# Mutating a nanobody against a Corynebacterium DUF4143 protein

The target is a DUF4143 domain-containing protein from Corynebacterium, possibly a single domain of it: MLGANNQKLKEDLLTTGFLFESAVVHDLRIMVEALGGKIYHYRDSNGHEIDAVLTFPDGRWAAVEIKLGAKAALNAQDSLKKAVAQIKAAQPPAFLAIISGNGPTLTLGENTITFPLSSLGWHGK

The starting binder is a 125-residue nanobody: QVQLVESGGGLVQTGGSLRLSCAASGRTFSINNMGWFRQAPGKEREFVSSINWNSGIMFYANSVKGRFTISRDNAKNTVYLQMNSLKAEDTAVYYCAADTTEGSLRPEDEDFQYWGQGTQVTVSS

Predicted starting complex, target first:
Amino acid sequence: MLGANNQKLKEDLLTTGFLFESAVVHDLRIMVEALGGKIYHYRDSNGHEIDAVLTFPDGRWAAVEIKLGAKAALNAQDSLKKAVAQIKAAQPPAFLAIISGNGPTLTLGENTITFPLSSLGWHGK
Amino acid sequence: QVQLVESGGGLVQTGGSLRLSCAASGRTFSINNMGWFRQAPGKEREFVSSINWNSGIMFYANSVKGRFTISRDNAKNTVYLQMNSLKAEDTAVYYCAADTTEGSLRPEDEDFQYWGQGTQVTVSS
């Protein structure tokens, strides 16, 4: 009985993380498309990944990582920067962002900000 | 349906240059990425370069970095491959390809669903 309960809890936590990432991408797509832009994921053969790359008609772009946990969000800057360095574009990224479930809103330096998902709804409220 | 027509292939000496063109027609609004592949006799087809249609973000195979440049003309639905400093090893049939799948900034080779008939590039020593 204990093993079955522990396995169900692990599956529920994985499902929650999956749903969170999907919800953030959905919200980002709506906002980005309203501004005339597009949203993409990025993965390369060396294992670098970016959850969302936002592109706009004027050539600006941004990279977004999504971390449900606040601690993971605060620690994600280095891996995000390494993945962004793989992208060849005419302009450097306009910003880097790390969206969390409930973490603080902070500037992490080098054009990088972290904030919770609830901050995406600020303009519409 | 997307139709792709390559042009610009030919015979050139080592150290020379060629510019390939690929005109897309049909449902071009569905194109997410365009790319160039090549196949030498007795070898598997290999990725050369790709460009994201909306953003202009570009990717290159290591073997062509610094020598080849991909570009696009959205008004003409055309991509180009400028090939400089050509080597004997660049001899191949070059194929234009289009990716119409959603969501990926750097598509897998299998994501390219539409292909041109190819144009021969021969580099003589």

Numbering is sequential along each chain and follows no antibody scheme. The site comprises a target strand from Lys38 to Asp44, the nearby strand residues Val53, Thr55 and Trp61, and the stretch from Gln86 to Ala89.

In the binder's CDR3, Gly103 and Leu105 hydrogen-bond to the backbone of target His41. Leu105 also lies against target Tyr40, Tyr42 and Val53, and Arg106 against Tyr42. In CDR2, Asn52, Asn54, Ser55, Ile57 and Phe59 touch target Tyr40, Lys38, Thr55, Ile87 and Tyr42 respectively, while Met58 pairs its backbone with that of target Lys88.

Each mutant is made from, and compared with, the best design so far, called the template. All structures and outcomes are computed predictions, so experiments might show something different.

## 1. N54D

The modeled complex suggests that N54D leaves binding about the same as the template's. Binder Asn54 rests against target Lys38, and aspartate keeps that contact while adding a salt bridge. The attraction may only just repay the cost of drawing charged groups out of water. The starting design remains the template.

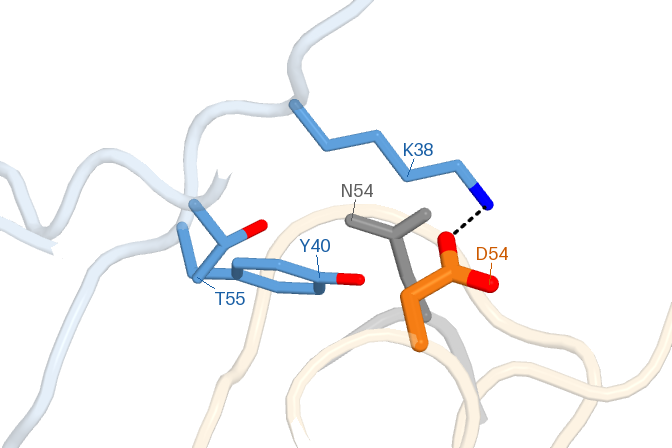
N54D beside target Lys38, Tyr40 and Thr55, with the old side chain in gray, the new one in orange and target residues in blue. Only one of the repeated predictions is pictured each time, with dashes for its possible hydrogen bonds; the discussion ignores those that don't recur across predictions.

## 2. G103I and R106E

The G103I/R106E mutant looks, in prediction, like a far worse binder than the template. Binder Gly103 normally hydrogen-bonds to target His41, and Arg106 leans on target Tyr42. The mutant cannot be placed reliably on the target, so there are no new contacts to interpret, and neither mutation can be blamed individually. Both are dropped.

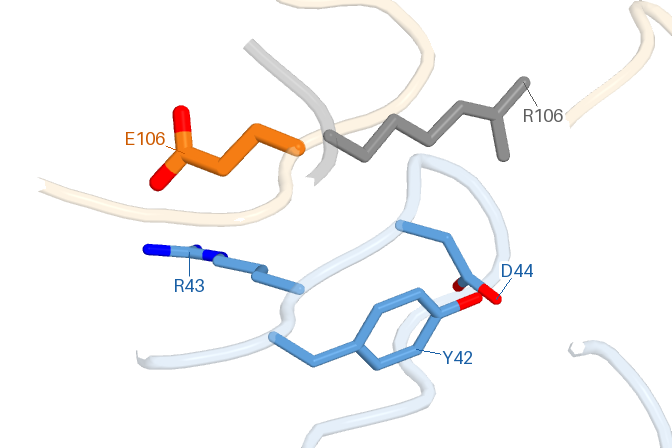
R106E with target Tyr42, Arg43 and Asp44.

## 3. I57L

For the I57L mutant, the predicted strength of binding grows greatly. Binder Ile57 touches target Ile87, whereas leucine reaches Trp61 and Ala89 as well. Binder Lys65, in the framework, also gains a hydrogen bond to target Gln86.

Leucine and isoleucine are equal in size, but leucine branches one carbon farther from the backbone. That shape probably fits this hydrophobic patch better. The mutant becomes the template.

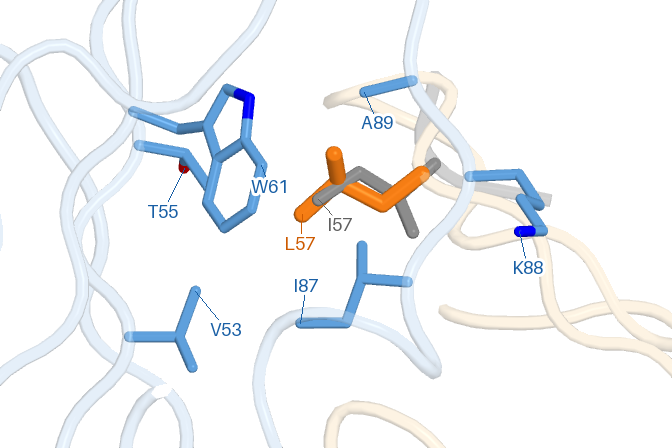
I57L among target Val53, Thr55, Trp61, Ile87, Lys88 and Ala89.

## 4. G56I and P107F

The modeled complex suggests that G56I with P107F greatly loosens binding. Binder Gly56 only grazes target Lys88, while isoleucine contacts target Thr55, Gly59 and Trp61 and bonds to the backbone of Ala90. Binder Pro107 has no steady partner, while phenylalanine lies along target Tyr42, Arg43 and Asp44.

The binder shifts, however. Its Trp53 meets target Lys38 and Tyr40, but its Asn52, Ser55 and Leu57 lose target Tyr40, Thr55 and Ala89 respectively. The new contacts apparently fail to repay this rearrangement, and the pair is not kept.

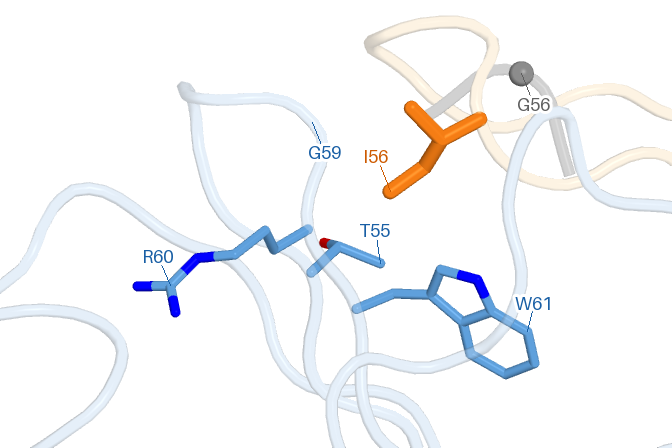
G56I with target Thr55, Gly59, Arg60 and Trp61.

## 5. N54D and M58T

The N54D/M58T mutant looks like a worse binder than the template in the model. Binder Asp54 again forms a salt bridge with target Lys38. Binder Thr58 keeps the backbone pairing with target Lys88 and adds a hydrogen bond to that backbone, but lacks methionine's packing against the lysine. Since N54D alone is neutral on the starting design, the lost packing is the likelier cause. Neither mutation is kept.

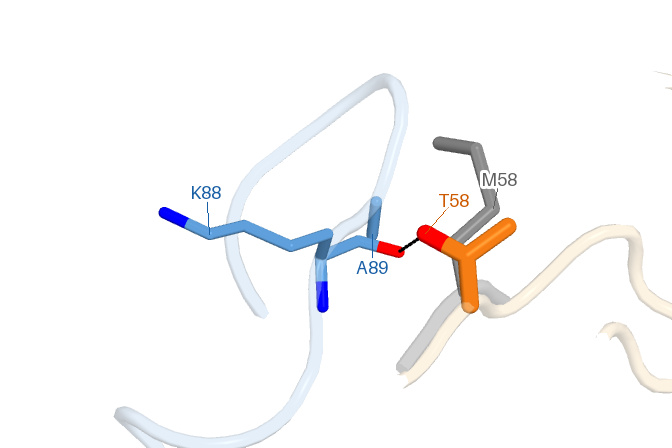
M58T with target Lys88 and Ala89.

## 6. G103Y

For the G103Y mutant, the computed strength of binding shrinks. Tyrosine preserves glycine's backbone bond to target His41 and reaches target Arg29 and Ile39. Some contacts form elsewhere, but binder Leu57 loses target Ala89, Lys65 loses target Gln86, and Arg106 loses target Tyr42. Making room for the ring may unsettle the rest of this interface. The template stays.

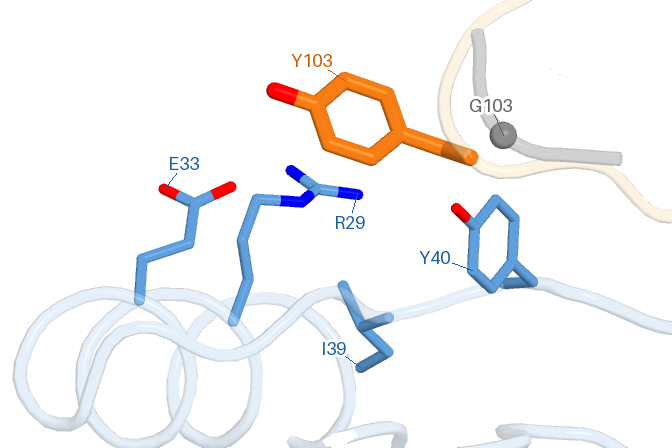
G103Y with target Arg29, Glu33, Ile39 and Tyr40.

## 7. G56I

The modeled complex suggests that G56I alone greatly loosens binding. As in mutant 4, isoleucine engages target Thr55, Gly59, Trp61 and Ala90, the binder shifts, and its Asn52, Ser55 and Leu57 lose the same partners. G56I is thus enough to reproduce that earlier loss. Glycine hardly touches the target, but its small size may let its neighbors settle into place. Gly56 is retained.

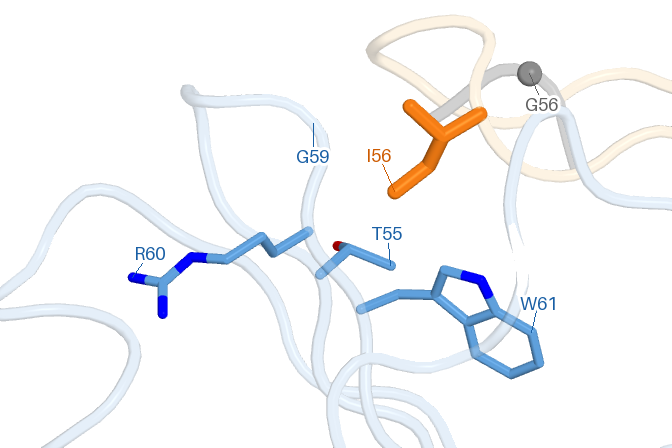
G56I near target Thr55, Gly59, Arg60 and Trp61.

## 8. F29S

The F29S mutant is predicted to be neither a better nor a worse binder than the template. Position 29 lies in the binder's CDR1, where neither phenylalanine nor serine makes lasting contact with the target, so little change is unsurprising. The mutation is not carried forward.

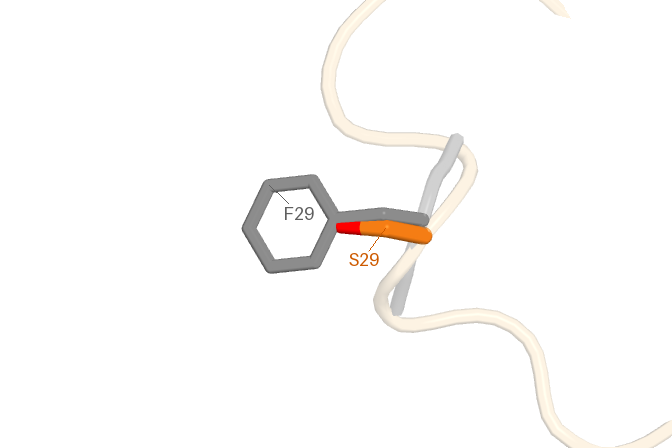
F29S, with no target residue close enough to be drawn.

## 9. M58G and S104N

For the M58G/S104N mutant, the expected strength of binding falls. Binder Gly58 keeps the backbone bond to target Lys88 but has no side chain to lay against it. Binder residue 104 only brushes target Tyr40 and His41, whether serine or asparagine, and Arg106 loses target Asp44. The mutations are not separated here, but the parallel with mutant 5 suggests that methionine's packing matters. Both are dropped.

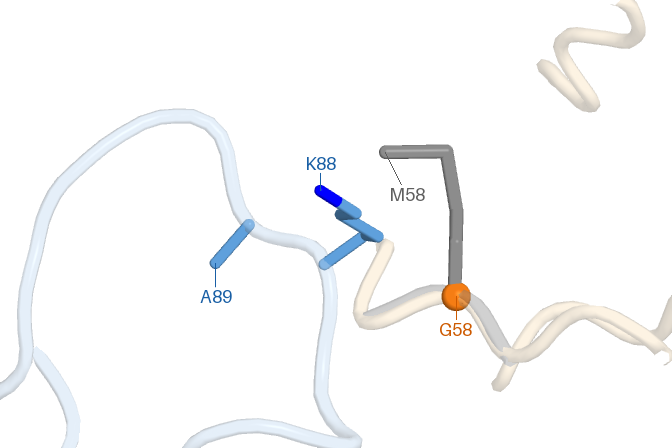
M58G with target Lys88 and Ala89.

## 10. L57H and R106K

The modeled complex suggests that L57H with R106K weakens binding severely, and the binder docks differently. Its residue 57 leaves target Trp61, Ile87 and Ala89, instead hydrogen-bonding to target Tyr42 and Gln86 and touching Asp44 and Ser45. Binder Lys106 keeps none of arginine's hold on target Tyr42 and Asp44. Polar histidine plausibly suits the hydrophobic patch poorly, though either mutation may contribute. The template is unchanged.

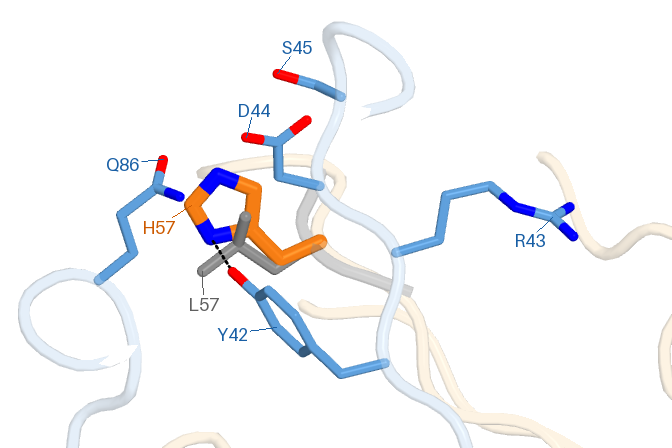
L57H with target Tyr42, Arg43, Asp44, Ser45 and Gln86, the old binder laid onto the new pose.

## 11. S55G and E110D

The S55G/E110D mutant looks, as modeled, like a worse binder than the template. Binder residue 55 loses its contact with target Thr55, while residue 110 has no steady partner in either form. The binder shifts, bringing its Trp53 onto the target but parting its Lys65 from target Gln86 and its Arg106 from target Tyr42 and Asp44. Removing the serine is the more likely cause, although it is not tested alone. Neither mutation is kept.

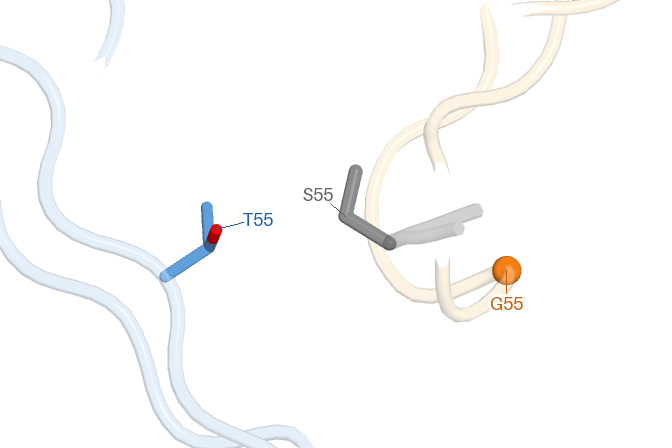
S55G with target Thr55.

## 12. P107F and D111Y

For the P107F/D111Y mutant, the predicted strength of binding grows. Unlike proline, binder Phe107 lies against target Tyr42, Arg43 and Asp44, and Leu105 gains a backbone bond to target Arg43. Binder Arg106 moves from target Tyr42 and Asp44 to Arg43, despite their like charges.

Binder residue 111 has no steady target contact before or after, so the phenyl ring covering the strand is the likelier source of the gain, though an indirect effect of D111Y remains possible. Both mutations join I57L in the template.

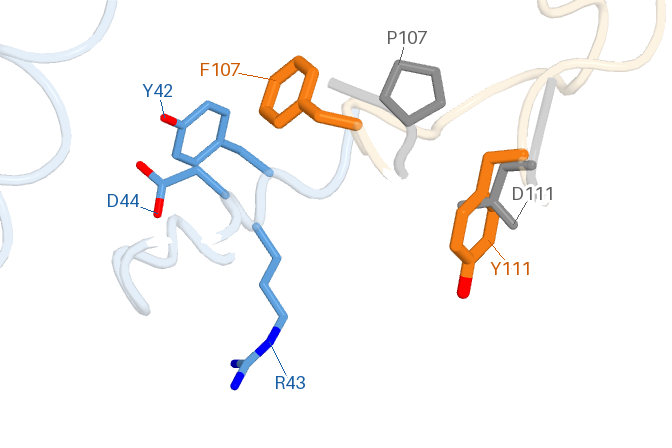
P107F and D111Y with target Tyr42, Arg43 and Asp44.

## 13. L57M and L105N

Modeling suggests that L57M with L105N greatly loosens binding, and no dependable arrangement of the complex emerges. In the template, binder Leu57 covers target Trp61, Ile87 and Ala89, and Leu105 sits against target Tyr40, Tyr42 and Val53. Polar asparagine is chemically the harsher substitution, but both hydrophobic anchors change at once, so the cause is unresolved. Both leucines stay.

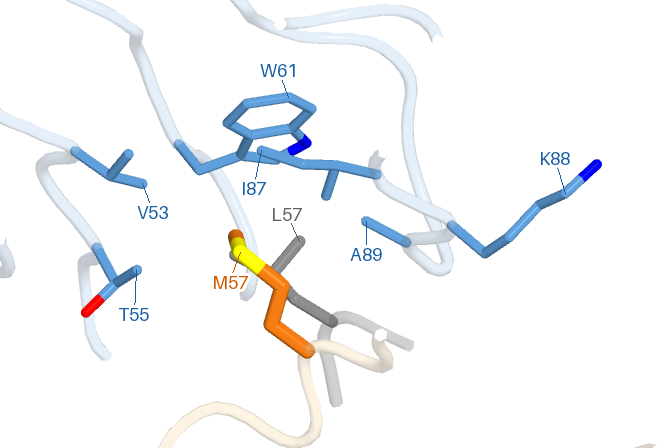
L57M among target Val53, Thr55, Trp61, Ile87, Lys88 and Ala89.

## 14. G56I

On the current template, the G56I mutant looks like a worse binder in prediction. Isoleucine replaces glycine's glancing contact with target Lys88 by packing against target Thr55 and Gly59 and bonding to the backbone of Ala90. Binder Asn33 and Trp53 gain contacts, but Asn52, Ser55 and Lys65 lose target Tyr40, Thr55 and Gln86 respectively. Bulk here again seems to displace useful neighbors, and the mutation is dropped.

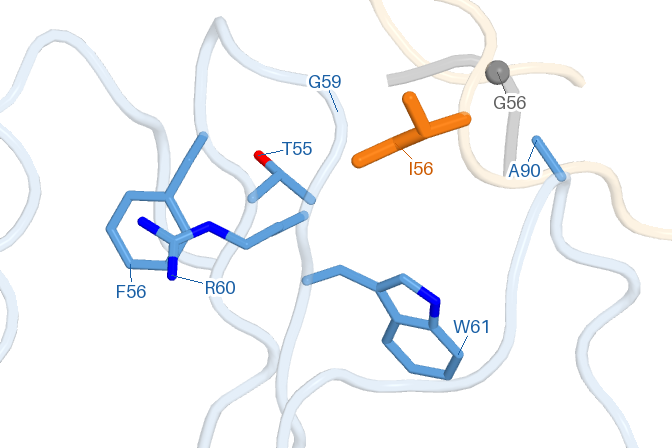
G56I with target Thr55, Phe56, Gly59, Arg60, Trp61 and Ala90.

## 15. G103Y

For the G103Y mutant, the computed strength of binding holds about steady. Tyrosine keeps the backbone bond to target His41 and touches Arg29 and Ile39, now also hydrogen-bonding to target Glu33. The losses elsewhere seen in mutant 6 do not recur, which may explain why the same mutation is tolerated on this template. It offers no clear gain and is not adopted.

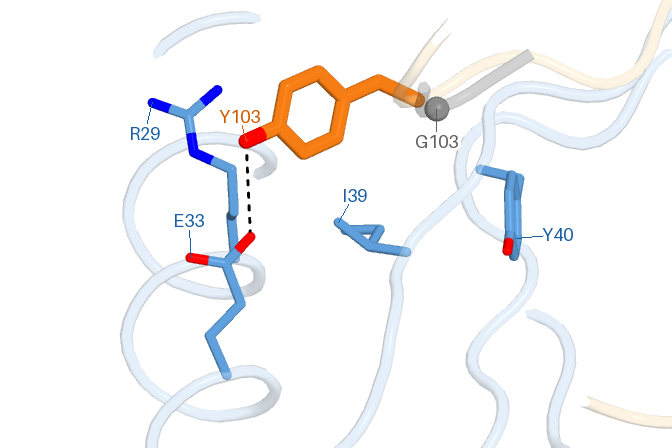
G103Y near target Arg29, Glu33, Ile39 and Tyr40.

## 16. G56I and G103Y

The modeled complex suggests that G56I with G103Y leaves binding essentially unchanged. Binder Tyr103 makes the same contacts as in mutant 15. Binder Ile56 touches target Thr55, Gly59 and Trp61, without the bond to Ala90. Binder Asn32 gains hydrogen bonds to target Lys38 and Tyr40, while Asn52, Ser55 and Leu105 lose target Tyr40, Thr55 and Val53 respectively.

An unfavorable mutation and a neutral one thus combine to a neutral result, so effects need not add. The Asn32 bonds may supply the compensation. The template stays.

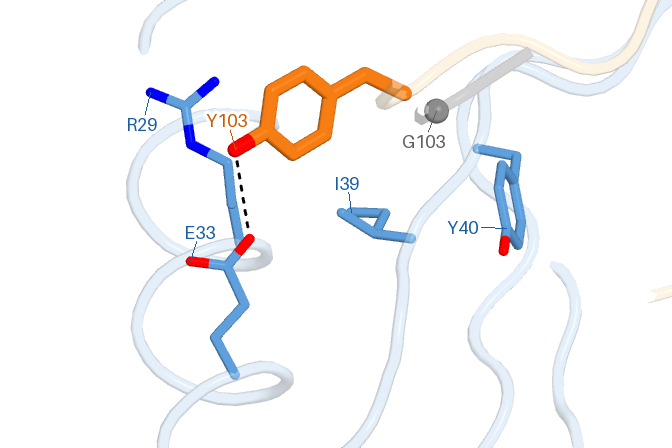
G103Y beside target Arg29, Glu33, Ile39 and Tyr40.

## The final design and what the target wants

The best design is mutant 12, which carries I57L, P107F and D111Y and is predicted to bind far better than the start, with a confidently modeled interface: QVQLVESGGGLVQTGGSLRLSCAASGRTFSINNMGWFRQAPGKEREFVSSINWNSGLMFYANSVKGRFTISRDNAKNTVYLQMNSLKAEDTAVYYCAADTTEGSLRFEDEYFQYWGQGTQVTVSS

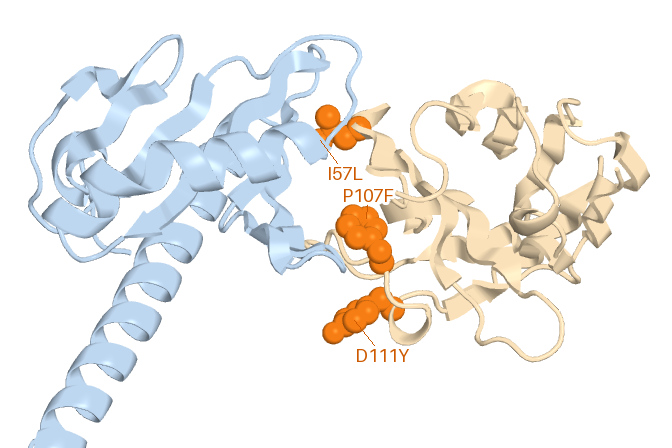
The whole final complex, with the target in pale blue, the binder in pale orange and the side chains that differ from the start as orange spheres.

The predictions favor backbone pairing flanked by well-fitted hydrophobic side chains. In CDR3, binder Gly103 and Leu105 pair with the target strand at His41 and Arg43. Leucine at 105 covers target Tyr40, Tyr42 and Val53, and an aromatic ring at 107, favored in company with D111Y, covers target Tyr42 through Asp44.

In CDR2, the clearest preference is for leucine at 57, against target Trp61, Ile87 and Ala89. A long side chain such as methionine at 58 appears to reinforce the backbone bond to target Lys88. Binder Asn52, Ser55, Phe59, Tyr60, Lys65 and Arg106 complete the interface.

The predictions disfavor mutants with polar residues at binder positions 57 or 105, or shortened side chains at 55 or 58, although each of these is seen only alongside another mutation. Glycine is the safer choice at 56 and 103, where tolerance of bulk depends on the surrounding sequence. Added contacts seem to help most when they leave the binder's existing anchors in place.